# Mutating a nanobody against Cas2

The target is the CRISPR-associated endoribonuclease Cas2 from Thermoprotei.

Target sequence: MYLVIYDISDDPLRTKVAAFLKSKGLTRIQYSAFVGKLTSSQLRDVVAGVKLLTRGRDSERLNVQVFPITESQYEQRTVIGKTYGEEDVVVT

Starting nanobody, numbered sequentially along the chain: QVQLVESGGGLVQAGGSLRLSCAASGRTFLVQLVGWFRQAPGKERESVAAITVRRGKTHYADSVKGRFTISRDNSKNTVYLQMNSLKPEDTAVYYCAAALDYSLTPGDPNIYWGQGTQVTVSS

The two are predicted to dock like this:
Amino acid sequence: MYLVIYDISDDPLRTKVAAFLKSKGLTRIQYSAFVGKLTSSQLRDVVAGVKLLTRGRDSERLNVQVFPITESQYEQRTVIGKTYGEEDVVVT
Amino acid sequence: QVQLVESGGGLVQAGGSLRLSCAASGRTFLVQLVGWFRQAPGKERESVAAITVRRGKTHYADSVKGRFTISRDNSKNTVYLQMNSLKPEDTAVYYCAAALDYSLTPGDPNIYWGQGTQVTVSS
């Protein structure tokens, strides 16, 4: 599985990157962190899509990092405080 | 990635009780929110109740508040819906749903669904 973290100063772009990552089946775990399982082809699509969305932004505070992680490492994580969205449950 | 199996449905007289179970298997450590939905013939699927995995915070549709109770057994990866004071209008197929985030919105790719269990309440 993969961990995707980012630091993006432009609010509209940050929103687009988050929506894109969610559309690829990744789960948001912090304001700027997503996690999920991706095949090799899905990972290439995610990286390509983020590159396209961030194209031409060299003067902005912008960073995106993608880490391969194991399911065991994720499961064994320590969580301190509230999880993203835990206080804002949406049921429709 | 996550499989859900509902059980406990059946035929019951109005005023009676049923307990539904939703057993989760697979990558259950990814699940953050579990809920129950229902769909009566010719009607849209509607939410019934939900519970958060970490803190056990519960949510109910207004139509079931005070009659239905959602609970979770962490040791069994199983969520229950205790349905008391059943009414004919509670007749539906009941579906278990699991979300990898804190949103149970139909059509979301992060939601896993069970096959459904029939509940029939006779007058």

Every structure and binding outcome here comes from computational prediction, not measurement.

## Candidate 1: Arg54Leu + Tyr102Thr

In the starting design, the first baseline, CDR2's Arg54 touched the target's Val79, hydrogen-bonded to Thr83 and the Gly81 backbone, and formed a salt bridge with Glu86. CDR3's Tyr102 lay along the target loop from Thr83 to Glu86 and against Val89, with a backbone hydrogen bond to Val90.

Predicted affinity decreased, and the baseline stayed. No reliable pose emerged. Removing both a charge and a broad ring probably left this loop poorly held.

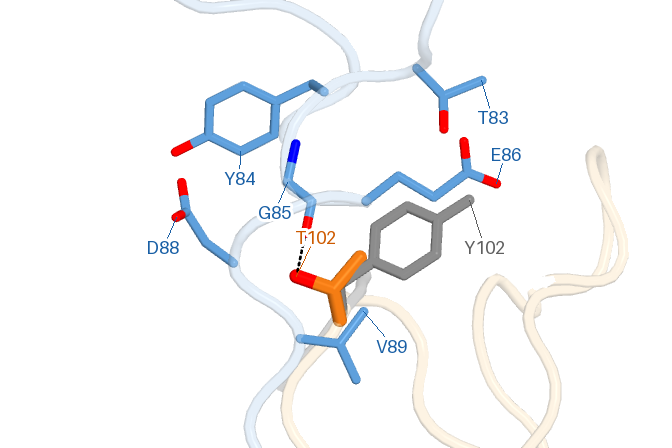
Tyr102Thr beside target residues Thr83 to Glu86 and Val89, with the old side chain gray, the new one orange and the target's residues blue. The close-ups each come from a single predicted structure, whose polar contacts are dashed; only those that persist from model to model count as bonds in the text.

## Candidate 2: Arg54Leu + Leu104Met

Arg54, the partner of the target's Glu86, again became leucine. CDR3's Leu104, also changed, had rested on the target's Val91 and made backbone hydrogen bonds with Val90 and Thr92.

This was a poorer predicted binder and was dropped. Its placement was uncertain. Leucine cannot reproduce arginine's polar bonds, a plausible cost, although the methionine may also have contributed.

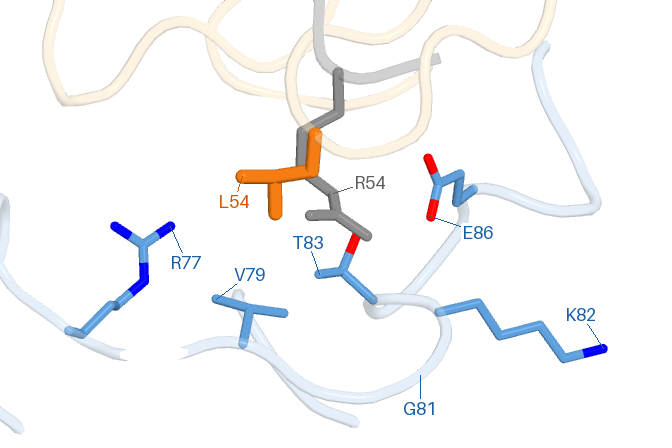
Arg54Leu near the target's Val79, Gly81, Thr83 and Glu86.

## Candidate 3: Arg27Ser + Leu104Ser

CDR1's Arg27 formed a salt bridge with the target's Glu71 but also pressed against Lys37, a like charge. Leu104 covered the target's Val91.

The result was a predicted loss, so neither mutation was kept. The model found no convincing pose. Serine can still make backbone hydrogen bonds, but it offers a valine little nonpolar surface and is too short to replace arginine's contacts.

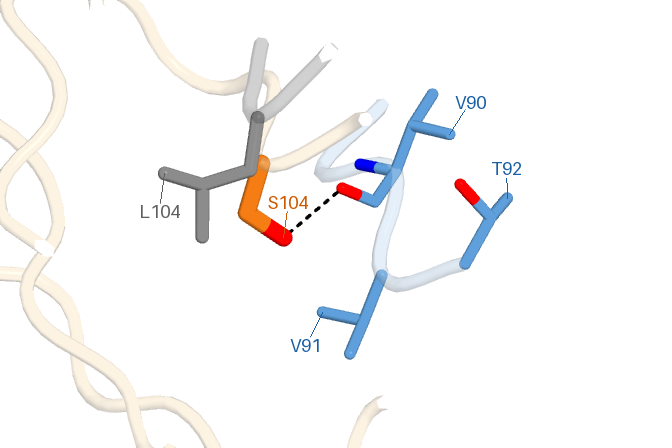
Leu104Ser alongside the target's Val90, Val91 and Thr92.

## Candidate 4: Tyr102Phe + Pro109Val

Tyr102 spread its ring over the target's Thr83 to Glu86 loop, whereas Pro109, also in CDR3, had no consistent target contact.

Predicted affinity was essentially unchanged, and the baseline was retained. Phe102 reproduced the tyrosine's contacts, including the backbone bond to the target's Val90, while Val109 only grazed the target's Lys22 and Gly25. In this setting, the ring seemed to matter more than its hydroxyl.

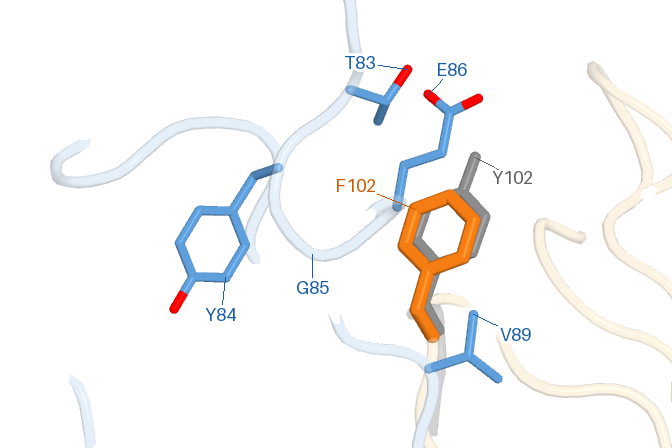
Tyr102Phe with the target's Thr83 to Glu86 loop and Val89.

## Candidate 5: Arg27Tyr + Tyr102Leu

One mutation removed Arg27's charge from beside the target's Lys37 and Glu71. The other replaced the ring that lay on the target's Tyr84 and Gly85.

The pair was expected to reduce affinity and was discarded. No dependable pose was obtained. Branched leucine may cover the loop less well than a flat ring, though Tyr27 could equally be responsible.

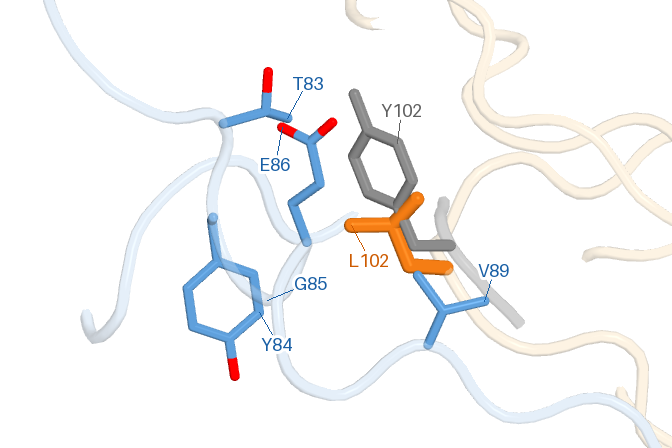
Tyr102Leu next to the target's Thr83 to Glu86 loop and Val89.

## Candidate 6: Leu30Met + Ser103Thr

CDR1's Leu30 leaned on the target's Tyr74, and CDR3's Ser103 only brushed the target's Val90.

Predicted affinity increased, making this the new baseline. Met30 kept the Tyr74 contact and also reached the target's Met1, while Thr103 settled against Val90. At the target's Thr83, the binder's Tyr102 traded packing for a hydrogen bond, and Arg54 did the reverse. Methionine's reach and threonine's extra methyl group both plausibly improved nonpolar contact, but their shares cannot be separated.

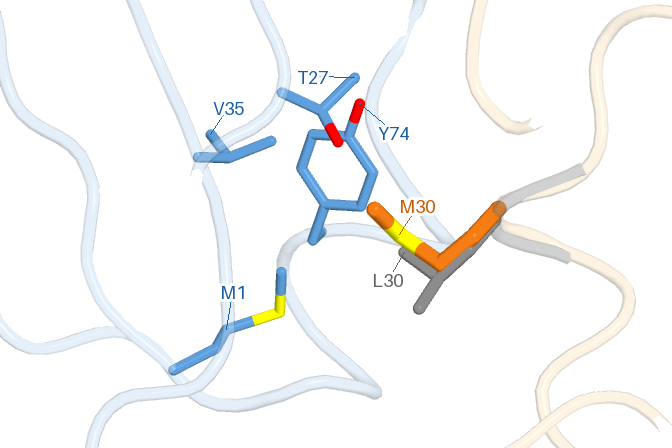
Leu30Met among the target's Met1, Thr27, Val35 and Tyr74.

## Candidate 7: Phe29Leu + Leu33Gln

In CDR1, Phe29 sat against the target helix bearing Glu71, Tyr74 and Glu75, and Leu33 touched the target's Val89.

A large predicted loss followed, leaving the baseline in place. The complex could not be modelled with confidence. Shrinking the side chain on the helix while putting a polar amide beside a valine may have weakened separate hydrophobic patches at once.

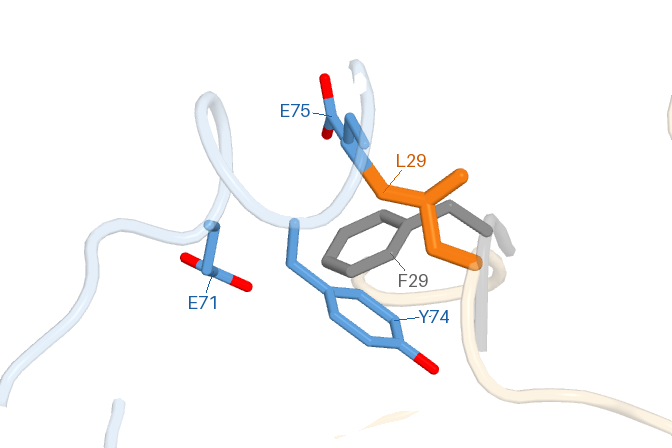
Phe29Leu facing the target's Glu71, Tyr74 and Glu75.

## Candidate 8: Phe29Asn + Tyr102Trp

Phe29 contacted the target's helix around Tyr74. Tyr102 now hydrogen-bonded to the target's Thr83 while lying over Tyr84 to Glu86 and Val89.

This candidate was a far poorer predicted binder and was set aside. Its pose was unresolved. Small, polar asparagine probably cannot replace a phenyl ring on the helix, and tryptophan may be too bulky for the loop, but neither change was tested alone.

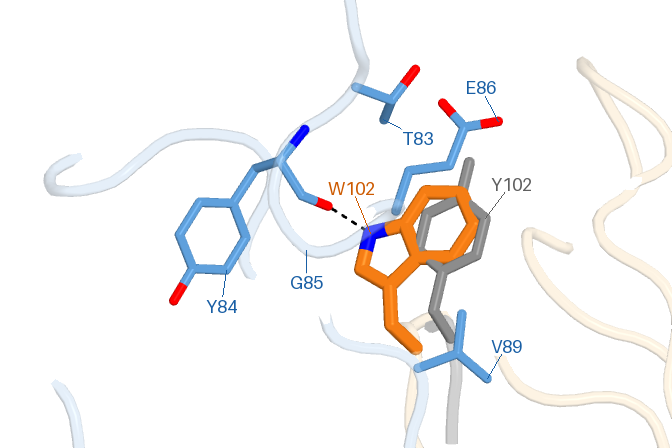
Tyr102Trp by the target's Thr83 to Glu86 loop and Val89.

## Candidate 9: Leu100Thr + Tyr102Val

CDR3's Leu100 rested against the target's Thr27, and Tyr102 spanned the target loop around Gly85.

Predicted affinity fell sharply, and the baseline held. There was no trustworthy pose to inspect. Both replacements are short and branch close to the backbone, so they may have failed to reach the surfaces their predecessors covered.

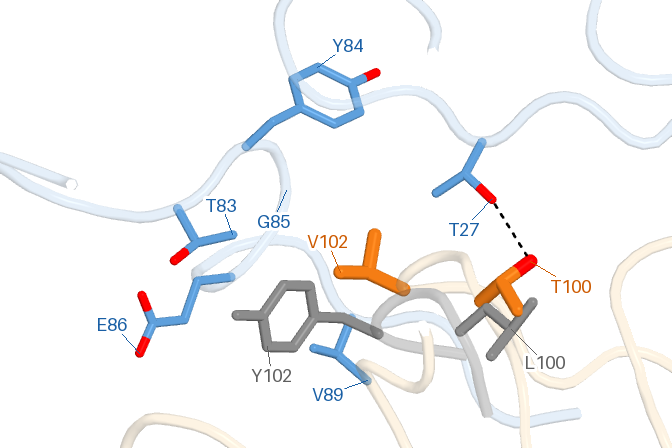
Leu100Thr + Tyr102Val with the target's Thr27, Thr83 to Glu86 and Val89.

## Candidate 10: Thr52Arg + Arg55Gly

In CDR2, Thr52 made only glancing contact with the target's Val89, while Arg55 lay against the target's Glu86 in a salt bridge.

The combination was expected to reduce affinity and was not adopted. It gave no reliable pose. Net charge was preserved, which suggests that the arginine's location matters, although glycine could also have loosened CDR2.

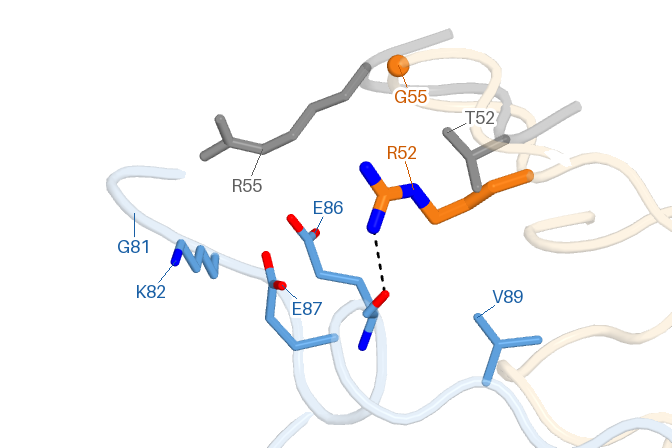
Thr52Arg + Arg55Gly near the target's Gly81, Lys82, Glu86, Glu87 and Val89.

## Candidate 11: Arg54Pro + Leu104Ala

Arg54 bonded to the target's Gly81 backbone and Glu86 and touched Thr83. Leu104 lay on the target's Val91.

The predicted loss was large, and both mutations were rejected. The binder had no well-defined placement. Proline removes arginine's polar bonds and constrains the backbone, while alanine leaves little to cover a valine, so either could account for the decline.

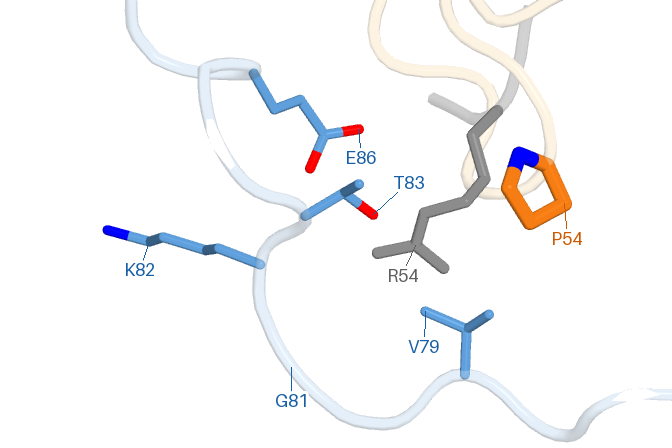
Arg54Pro with the target's Val79, Gly81, Thr83 and Glu86.

## Candidate 12: Arg27Leu + Ala50Trp

Arg27 still touched the target's Lys37 and formed its salt bridge with Glu71. CDR2's Ala50 scarcely reached the target's Val91.

These mutations were expected to enhance affinity, and both entered the baseline. Leu27 only skimmed Lys37 and Glu71, but Trp50 lay against the target's Val89 and Val91. The binder's framework residue Phe37 also met Val91, while its His59 lost contact with Val89. The large ring probably filled space beside the valines, and removing a positive charge near Lys37 may have helped too.

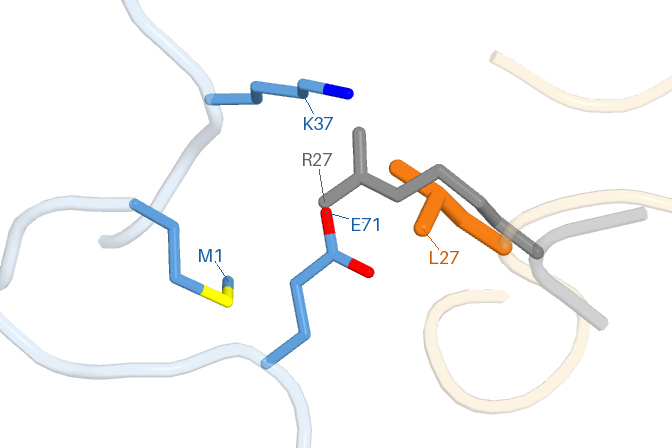
Arg27Leu beside the target's Met1, Lys37 and Glu71.

## Candidate 13: Leu27Lys + Asp108Glu

Leu27 lightly touched the target's Lys37 and Glu71, and CDR3's Asp108 formed a salt bridge with the target's Lys22.

Predicted affinity decreased, so the baseline was unchanged. Lys27 restored a salt bridge to Glu71 but brought positive charge close to Lys37, and Glu108 kept the bridge to Lys22. Repulsion may have outweighed the new attraction, or the longer glutamate may have fitted less well.

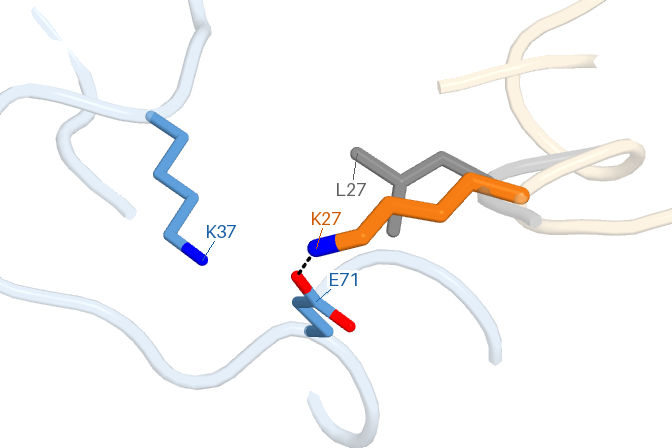
Leu27Lys near the target's Lys37 and Glu71.

## Candidate 14: Leu27Lys + Tyr102Asp

Leu27, at the edge of the target's Lys37 and Glu71, again became lysine. Tyr102 had bonded to the target's Thr83 and covered the loop through Glu86.

This was a much poorer predicted binder and was abandoned. No credible pose was found. The drop exceeded that of the previous Lys27 candidate, pointing toward Asp102, which removes the ring and would put negative charge near the target's Glu86 and Asp88.

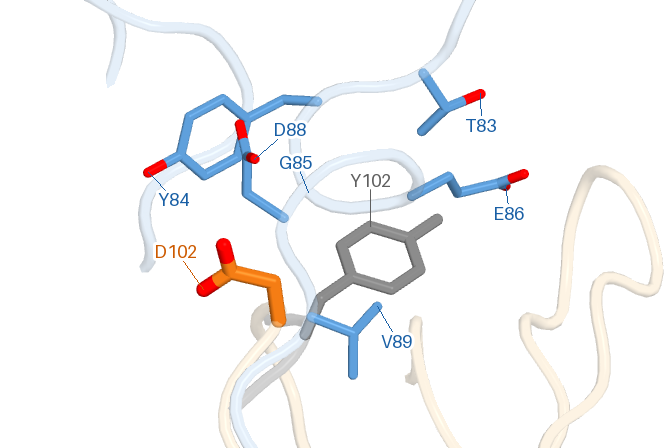
Tyr102Asp amid the target's Thr83 to Glu86 loop, Asp88 and Val89.

## Candidate 15: Asp108Asn + Ile111Thr

Asp108 paired with the target's Lys22, while CDR3's Ile111 made no lasting contact with the target.

A predicted gain made this the new baseline. Asn108 only brushed Lys22, and Thr111 also lacked steady contact. The binder's Asn110, however, now hydrogen-bonded to the target's Leu26 backbone and lay against Thr27. The binder's Met30 lost the target's Tyr74, and its Thr105 lost a hydrogen bond to Thr92. The mutated residues' own contacts do not explain the gain, which may reflect a shift in CDR3.

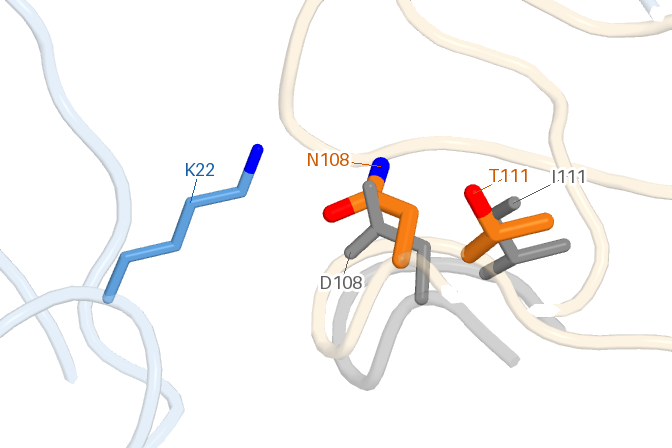
Asp108Asn + Ile111Thr with the target's Lys22.

## Candidate 16: Leu27Met + Leu104Tyr

Leu27 now rested on the target's Lys37. Leu104 still covered the target's Val91 and bonded through its backbone to Val90 and Thr92.

Predicted affinity declined, and the baseline stood. Met27 touched both Lys37 and Glu71, and Tyr104 kept leucine's contacts. The binder's Met30 regained the target's Tyr74 and its Pro109 met Gly25, but Trp50 lost Val91. The larger tyrosine may have crowded the tryptophan away from that valine.

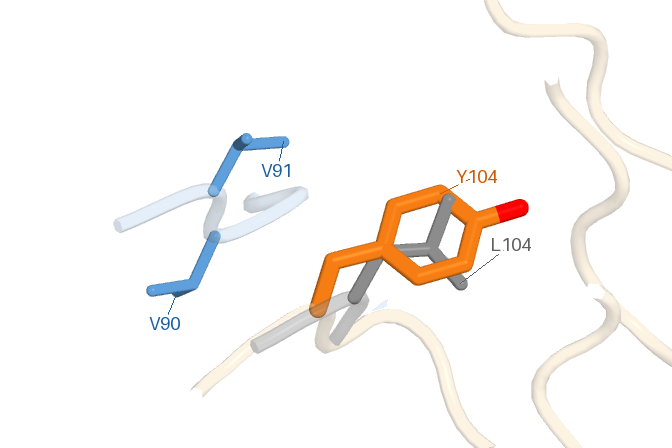
Leu104Tyr against the target's Val90 and Val91.

## The best design

Candidate 15 was the best overall and a far better predicted binder than the start, with a confidently modelled interface. It carried Arg27Leu + Leu30Met + Ala50Trp + Ser103Thr + Asp108Asn + Ile111Thr.

Its sequence: QVQLVESGGGLVQAGGSLRLSCAASGLTFMVQLVGWFRQAPGKERESVAWITVRRGKTHYADSVKGRFTISRDNSKNTVYLQMNSLKPEDTAVYYCAAALDYTLTPGNPNTYWGQGTQVTVSS

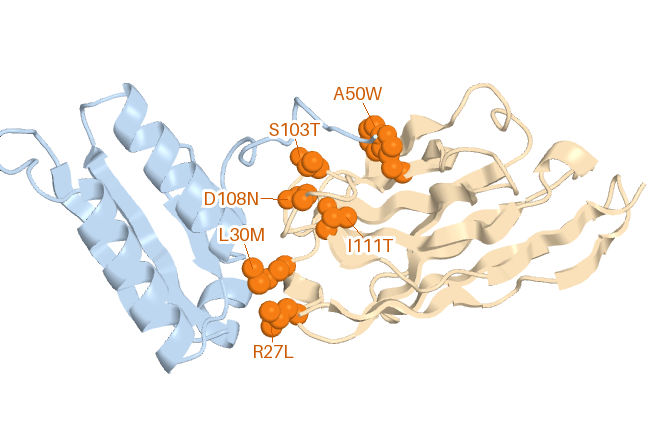
The whole final complex, with the target pale blue, the binder pale orange and side chains that differ from the start as orange spheres.

## What the predictions favor against Cas2

Mutations came in pairs, so preferences at single positions remain inferences. The predictions favor nonpolar cover for the target's Val89 to Val91, supplied by the binder's Leu33, Phe37, Trp50, Thr103 and Leu104, with backbone hydrogen bonds from positions 102 and 104. They also favor tyrosine or possibly phenylalanine at binder position 102, over the target loop around Gly85, and phenylalanine at 29, on the helix around Tyr74.

Arginines at binder positions 54 and 55 appear worth keeping, although only Arg55 retained its salt bridge to the target's Glu86 in the best design. Toward the edges, the favored binder has Leu27 by the target's Lys37, Met30 by Met1, and Leu100 and Asn110 by Thr27.

The predictions argue against small, aliphatic or acidic side chains at binder position 102, shrinking Phe29, replacing Leu104, and positive charge beside the target's Lys37. Salt bridges need not be preserved for their own sake: those to the target's Glu71 and Lys22 were each given up as predicted affinity increased.